The starting design is a nanobody directed at a phage gp6-like head-tail connector protein from Eubacteriales. All structures and binding outcomes here are computed predictions, not measurements.

Target: MLLNKIKLSLRVDDTDLDEDIQDAIDAAVADLQLSGIIKSKIVDTDPLIVRAIKTFCKAEFSSDDKEANRYRECYDMLKTHLSLSTDYNTEVVTP

Starting nanobody: DVQLVESGGGLVQPGGSLRLSCAASESFFSGRPMAWYRQGPGEQRELVAVIFSTGYTKYADSVKGRFTISRDNAKNMVYLLMSNLRPEDTAVYYCNRRNQDPWGQGTQVTVSS

The two are predicted to dock like this:
Amino acid sequence: MLLNKIKLSLRVDDTDLDEDIQDAIDAAVADLQLSGIIKSKIVDTDPLIVRAIKTFCKAEFSSDDKEANRYRECYDMLKTHLSLSTDYNTEVVTP
Amino acid sequence: DVQLVESGGGLVQPGGSLRLSCAASESFFSGRPMAWYRQGPGEQRELVAVIFSTGYTKYADSVKGRFTISRDNAKNMVYLLMSNLRPEDTAVYYCNRRNQDPWGQGTQVTVSS
């Protein structure tokens, strides 16, 4: 489950923040789609997608504003890279 | 450093509308999800709506379709437009980052005929 991967990255091992973290995951997925990434490519088995969502969540939950800004910059760069890649922004049609 | 000022509450009739405002310091607001919570008499504070820095929103089921959260990143403001208000919406409304201290004074919303 992607929620568990994100919790591990955030060093959260209880359930008190589960809804908050799931909301952030949903926000990240929506933002990736808005940037042009095809919905079917936003899967939790793709390590680049998982890294993007982890980085988004680290930015959203960081207690240090400078750290949060650096994670946001990293997320933005990765999102831009993915959105410009034909692996992520086009449907592959094979005969 | 952290300043949160909620405003816009008041007394309103059932079916009425109000717009709540929240002013926050830039360091508290920038790049972070912001949320509205409410606390009725003798009740626990509950999440009403959240808006992420990207503009993504989510609402509690009890207010979905009636309330709209929005943000102005240039002014460090968050708003809650409340429509079709009901007596059960009576509460003190607070804005905050999700899961964070400190809390402001809140703004009272009272829905009564």

Residues are numbered sequentially along each chain, not by an antibody scheme. The nanobody sits on a largely helical, acidic surface. In CDR1, Arg32 forms a salt bridge with target Asp65, and Pro33 rests on target Glu60. In CDR2, Phe52, Thr54 and Tyr56 cover the target helix from Asp23 to Asp31, while Lys58 pairs with target Asp23. In CDR3, Arg97 pairs with target Asp65, and Arg98 with target Asp20 and Asp23.

## Variant 1: G31L, N99R, D101R

Binder Gly31 only grazes target Glu60 and Arg72, binder Asn99 brushes target Leu17 and Asp20, and binder Asp101 has no lasting contact. Together, the mutations are predicted to stabilize the complex, and all are carried forward.

Leu31 now rests on target Asn69, Arg99 on target Leu17, and binder Phe28 on target Asp65. Arg101 makes no steady contact. Added packing and a more positive charge may both suit this acidic surface.

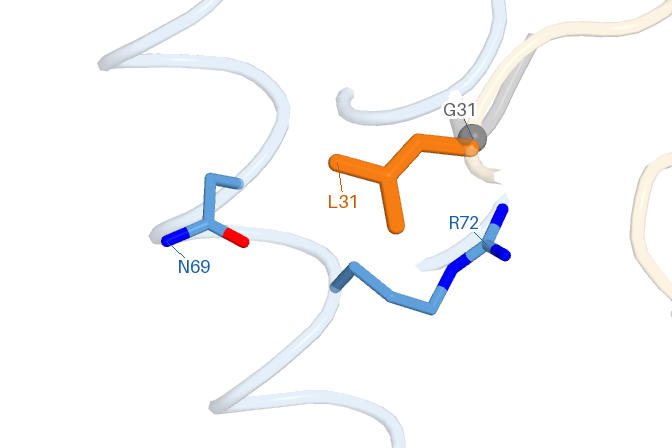
G31L beside target Asn69 and Arg72, with the old side chain gray, the new one orange and target residues blue. Only one of the repeated predictions is pictured each time, with dashes for its possible hydrogen bonds; the discussion ignores those that don't recur across predictions.

## Variant 2: F28R, R98P, R99E

In the best design so far, Phe28 lies against target Asp65, Arg98 bridges target Asp20 and Asp23, and Arg99 touches target Leu17. The variant ranks far worse and cannot be placed reliably on the target. Removing two positive charges from CDR3 and adding a negative one probably hurts near these aspartates, and proline may also distort the loop.

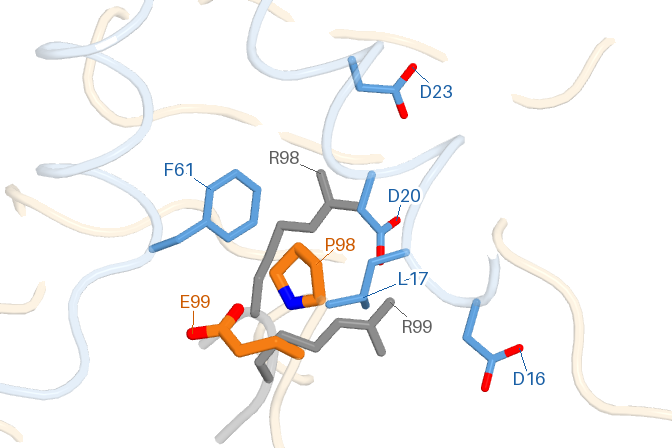
R98P and R99E with target Asp16, Leu17, Asp20, Asp23 and Phe61.

## Variant 3: F28Y

This mutation adds a hydroxyl to binder Phe28, whose ring meets target Asp65. The ranking is essentially unchanged, and Phe28 stays. Tyrosine keeps the contact and also reaches target Asn69, but its hydroxyl finds no hydrogen bond, which may be why it offers no advantage.

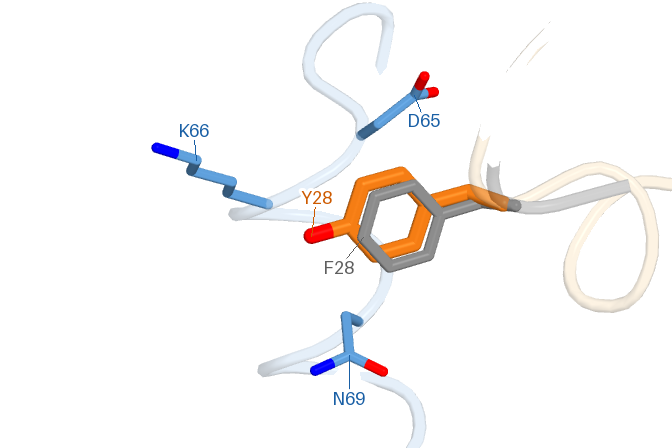
F28Y with target Asp65, Lys66 and Asn69.

## Variant 4: Y56F

Binder Tyr56 lies across target Asp26, Ala27 and Ala30, and here loses its hydroxyl. The change is predicted to destabilize the complex, so tyrosine stays. Phenylalanine touches the same residues, leaving the result unexplained by contacts. The hydroxyl may simply suit a partly exposed, polar site.

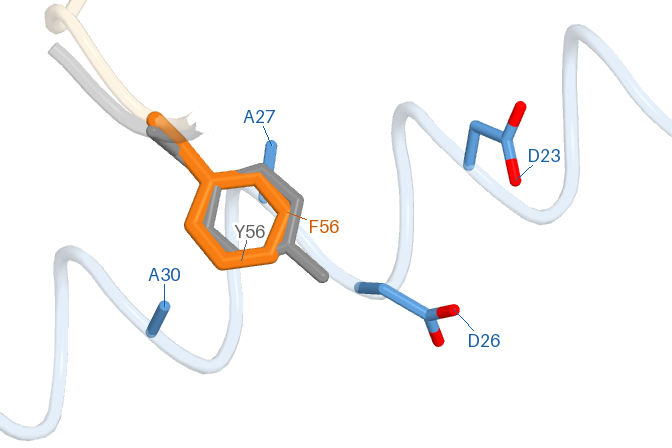
Y56F with target Asp23, Asp26, Ala27 and Ala30.

## Variant 5: V50N, F52L, R99Y

Binder Val50 hardly reaches target Asp23, binder Phe52 covers target Asp23, Ala24, Ala27 and Glu60, and binder Arg99 touches target Leu17. This combination ranks far below the best design so far, and its placement is uncertain. Leucine may fit poorly where a flat ring sat, although the lost charge at 99 or the polar residue at 50 could also be responsible.

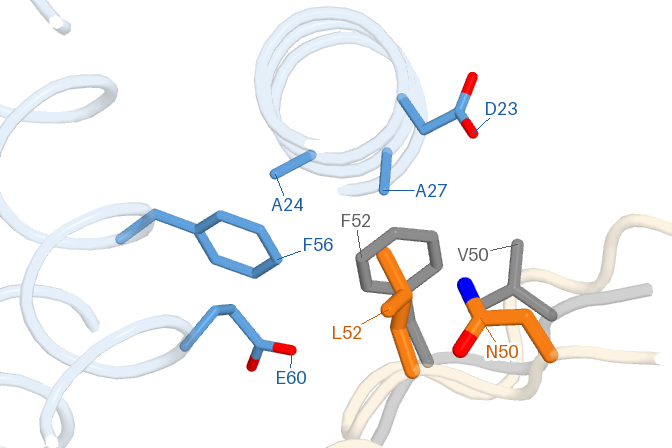
F52L and V50N with target Asp23, Ala24, Ala27, Phe56 and Glu60.

## Variant 6: K58N, R99L

Both mutations remove a positive charge from the binder: Lys58 forms a salt bridge with target Asp23, and Arg99 leans on target Leu17. The pair ranks worse and is dropped.

Asn58 still hydrogen-bonds to Asp23, and Leu99 contacts target Leu17, Asp20 and Phe61, while binder Leu31 loses target Asn69. The wider packing at 99 apparently cannot make up for the lost charges and contact.

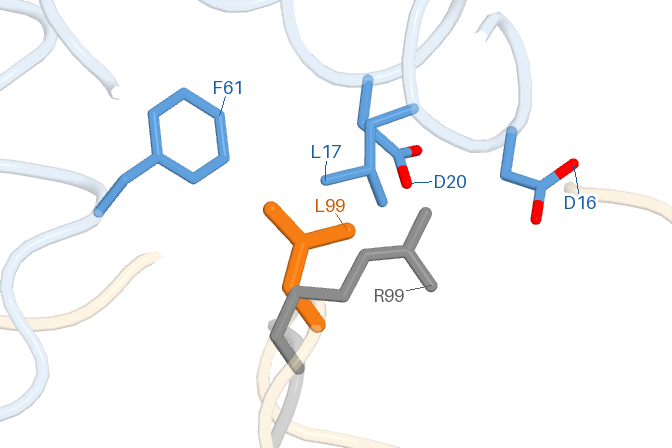
R99L with target Asp16, Leu17, Asp20 and Phe61.

## Variant 7: F52M, S53E

Binder Phe52 sits between target Glu60 and the helix bearing Ala24 and Ala27, and binder Ser53 hydrogen-bonds to target Arg72. The mutations are predicted to destabilize the complex greatly, and no dependable binding arrangement emerges. Flexible methionine may be a poor substitute for the ring. Glutamate could in principle pair with Arg72, but it is larger than serine and brings negative charge near target Glu60.

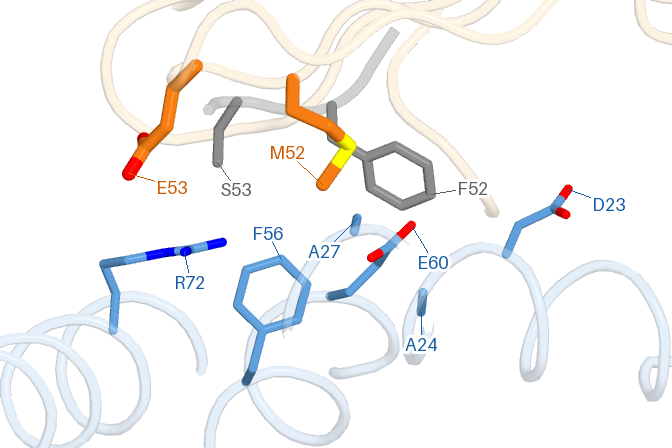
F52M and S53E with target Asp23, Ala24, Ala27, Phe56, Glu60 and Arg72.

## Variant 8: R32Y, T54V

Binder Arg32 pairs with target Asp65 and hydrogen-bonds to the backbone of target Ala59 and Ser62. Binder Thr54 touches target Asp31 and Phe56. The variant ranks better and becomes the best design so far.

Tyr32 hydrogen-bonds to Asp65 and lies against it and target Ala68, which binder Leu31 now also reaches. Val54 keeps threonine's contacts, with a methyl in place of the hydroxyl that plausibly suits Phe56. Either mutation could account for the gain.

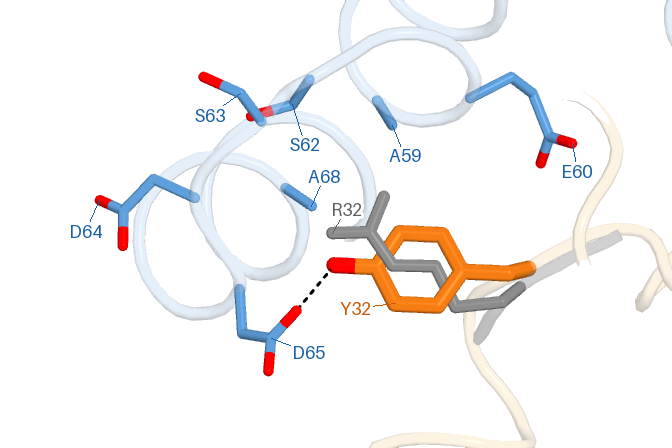
R32Y with target Ala59, Glu60, Ser62, Ser63, Asp64, Asp65 and Ala68.

## Variant 9: S30Y, V54R

Binder Ser30 has no persistent partner, while binder Val54 rests on target Asp31 and Phe56. With both enlarged, the design ranks much worse and its position on the target is unresolved. Arginine may be too long for valine's place despite the nearby aspartate, though an effect of Tyr30 cannot be excluded.

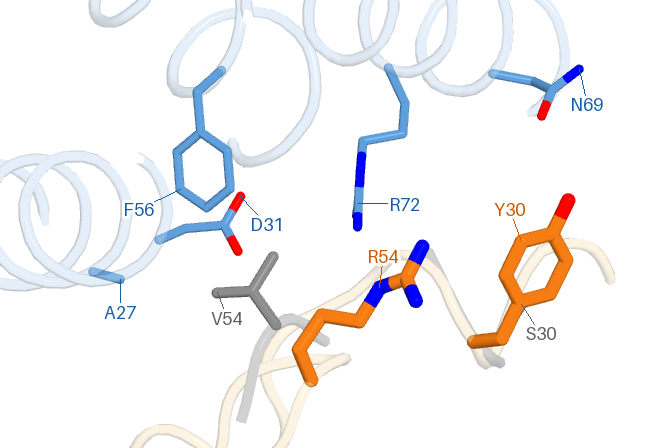
V54R and S30Y, laid onto the earlier design's pose, with target Ala27, Asp31, Phe56, Asn69 and Arg72.

## Variant 10: F28Y, Y32H, R98H

Binder Phe28 and Tyr32 both meet target Asp65, with Tyr32 also touching target Ala68. Binder Arg98 bridges target Asp20 and Asp23. The prediction is a less stable complex, and the mutations are discarded.

Tyr28 adds target Asn69. His32 retains the hydrogen bond to Asp65 but loses the packing, and His98 only skims Asp20. Since F28Y alone was neutral, the shorter, mostly uncharged histidines are the likelier cause.

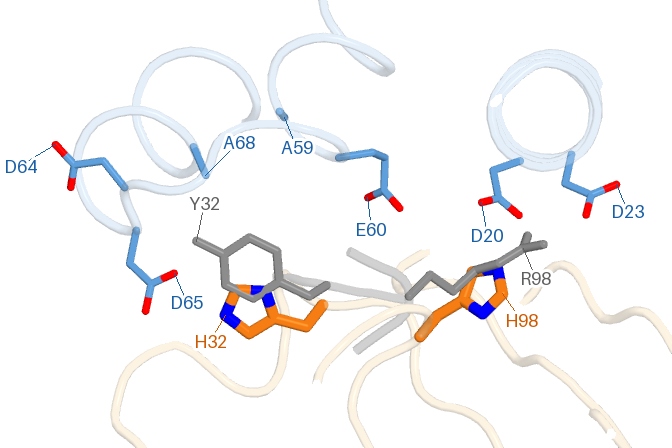
Y32H and R98H with target Asp20, Asp23, Ala59, Glu60, Asp64, Asp65 and Ala68.

## Variant 11: S30R, F52H

Binder Ser30 is still without a steady contact, and binder Phe52 touches target Asp23, Ala24, Ala27, Phe56 and Glu60. These mutations improve the ranking, and both are kept.

Arg30 hydrogen-bonds to target Asn69. His52 gives up Phe56 but keeps the other contacts and hydrogen-bonds to Glu60, as does the backbone of binder Ser53. Histidine seems to preserve the flat shape while answering the nearby carboxylate, though its share of the gain cannot be separated from Arg30's.

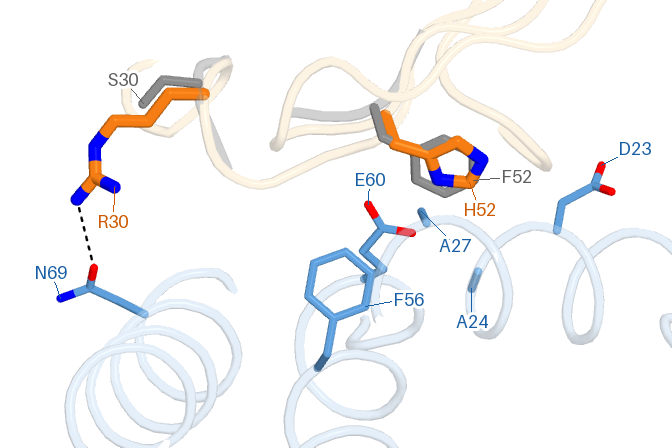
F52H and S30R with target Asp23, Ala24, Ala27, Phe56, Glu60 and Asn69.

## Variant 12: Y56G, R98P

Binder Tyr56 covers target Asp26, Ala27 and Ala30, and binder Arg98 pairs with target Asp20 and Asp23. Replacing them is predicted to destabilize the complex.

Gly56 scarcely meets Ala27, and Pro98 holds no contact. Elsewhere, binder Tyr32 and Arg97 engage target Glu60, and binder Lys58 reaches target Glu19. These additions apparently do not replace the ring and the salt bridges.

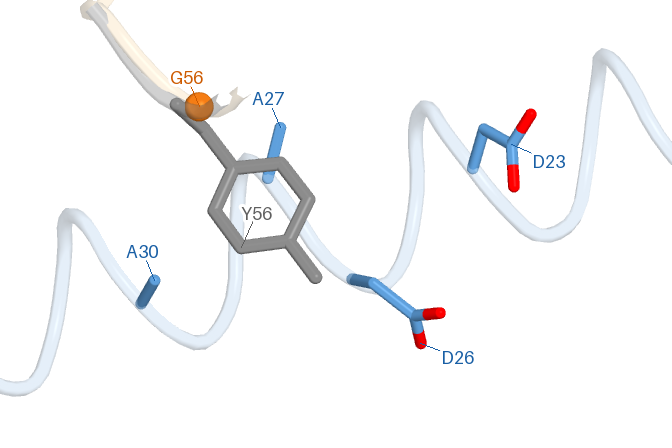
Y56G with target Asp23, Asp26, Ala27 and Ala30.

## Variant 13: F28Y

This mutation returns in a design where binder Phe28 already touches both target Asp65 and Asn69. It ranks about level with the best design so far, which keeps Phe28. Tyrosine makes the same contacts, suggesting that the hydroxyl adds little to the ring.

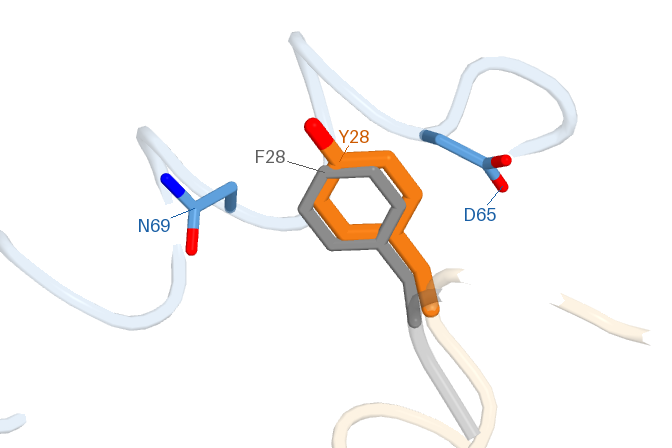
F28Y with target Asp65 and Asn69.

## Variant 14: P33V

Binder Pro33 rests against target Glu60. Valine here is predicted to stabilize the complex and is carried forward.

Val33 keeps that contact, and the differences appear elsewhere. Binder Arg97 regains its salt bridge with target Asp65, while binder Arg99 pairs with target Asp20 and touches target Phe61. Binder Tyr32 loses target Ala68, and binder Ser53 loses its hydrogen bonds to Glu60. Removing proline's constraint may let the loops settle with CDR3's charges better placed.

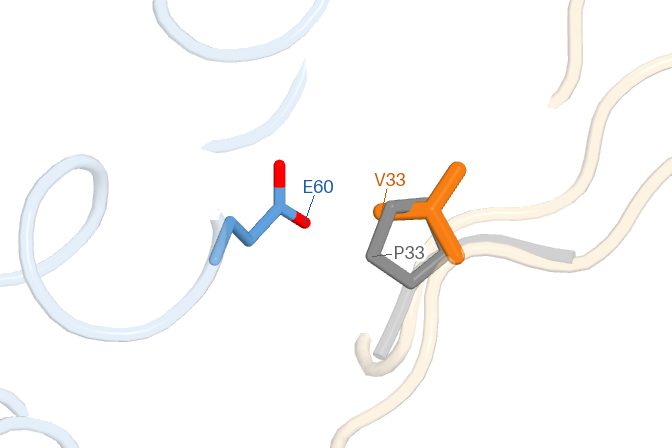
P33V with target Glu60.

## Variant 15: Y32F, Y56H, R98E

Binder Tyr32 hydrogen-bonds to target Asp65, binder Tyr56 spans target Asp26, Ala27 and Ala30, and binder Arg98 pairs with target Asp20. The variant falls far in the ranking.

Phe32 touches Asp65 without the hydrogen bond, His56 no longer reaches Ala30, and Glu98 puts a negative charge beside Asp20. Binder Ser53 and Arg97 gain hydrogen bonds to target Glu60 and the Ser62 backbone, respectively. Charge repulsion is a likely contributor, but all three mutations give something up.

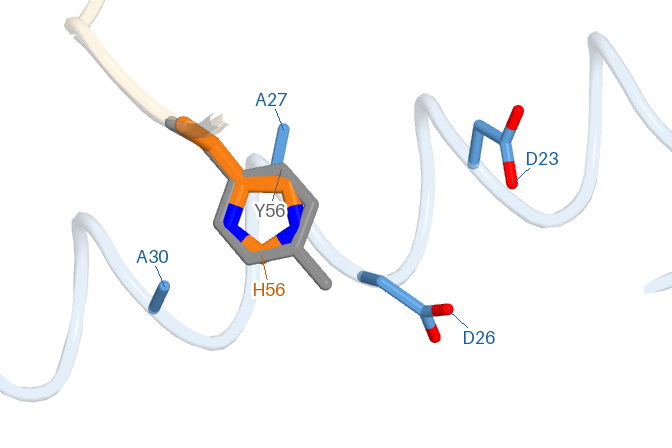
Y56H with target Asp23, Asp26, Ala27 and Ala30.

## Variant 16: R98K

Binder Arg98, salt-bridged to target Asp20, is exchanged for another positive residue. Lysine ranks better and is kept. The salt bridge persists, and binder Arg99 gains a hydrogen bond to the backbone of target Glu60. The slimmer side chain may give its neighbor room to settle.

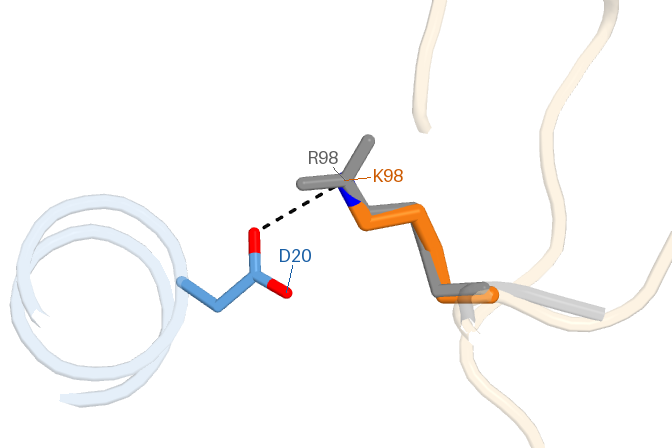
R98K with target Asp20.

## The final design

Variant 16 is the best overall. It ranks far better than the start, and its interface is predicted with confidence. It carries S30R, G31L, R32Y, P33V, F52H, T54V, R98K, N99R and D101R.

Final nanobody: DVQLVESGGGLVQPGGSLRLSCAASESFFRLYVMAWYRQGPGEQRELVAVIHSVGYTKYADSVKGRFTISRDNAKNMVYLLMSNLRPEDTAVYYCNRKRQRPWGQGTQVTVSS

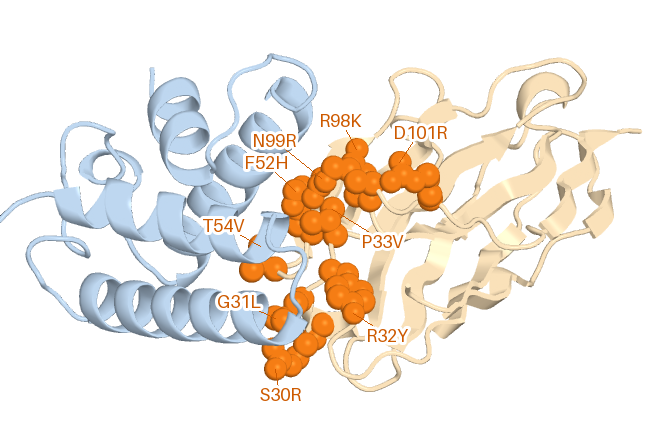
The whole final complex, with the target pale blue, the binder pale orange and side chains that differ from the start as orange spheres.

## What this target wants

The predictions favor positive side chains facing the target's aspartates: binder Lys58 at Asp23, Arg97 at Asp65, and Lys98 and Arg99 at Asp20. Lysine outranks arginine at binder position 98.

In CDR2, they favor a flat ring at 52, with histidine able to hydrogen-bond to target Glu60. Ser53 bonds to target Arg72, a compact valine at 54 meets target Phe56, and tyrosine at 56 covers target Ala27 and Ala30, ranking above phenylalanine.

In CDR1, either phenylalanine or tyrosine serves at 28, and valine is preferred to proline at 33. Arg30 bonds to target Asn69, Leu31 lies on target Ala68, Asn69 and Arg72, and Tyr32 offers target Asp65 both a ring and a hydroxyl. These last three each arrived with other mutations, so their individual value is less certain.

The predictions disfavor acidic residues at binder positions 53, 98 and 99, loss of charge at 58 or 98, non-aromatic replacements at 52, a long side chain at 54 and a smaller one at 56. These warnings come from combined mutations, so they describe patterns rather than isolated effects.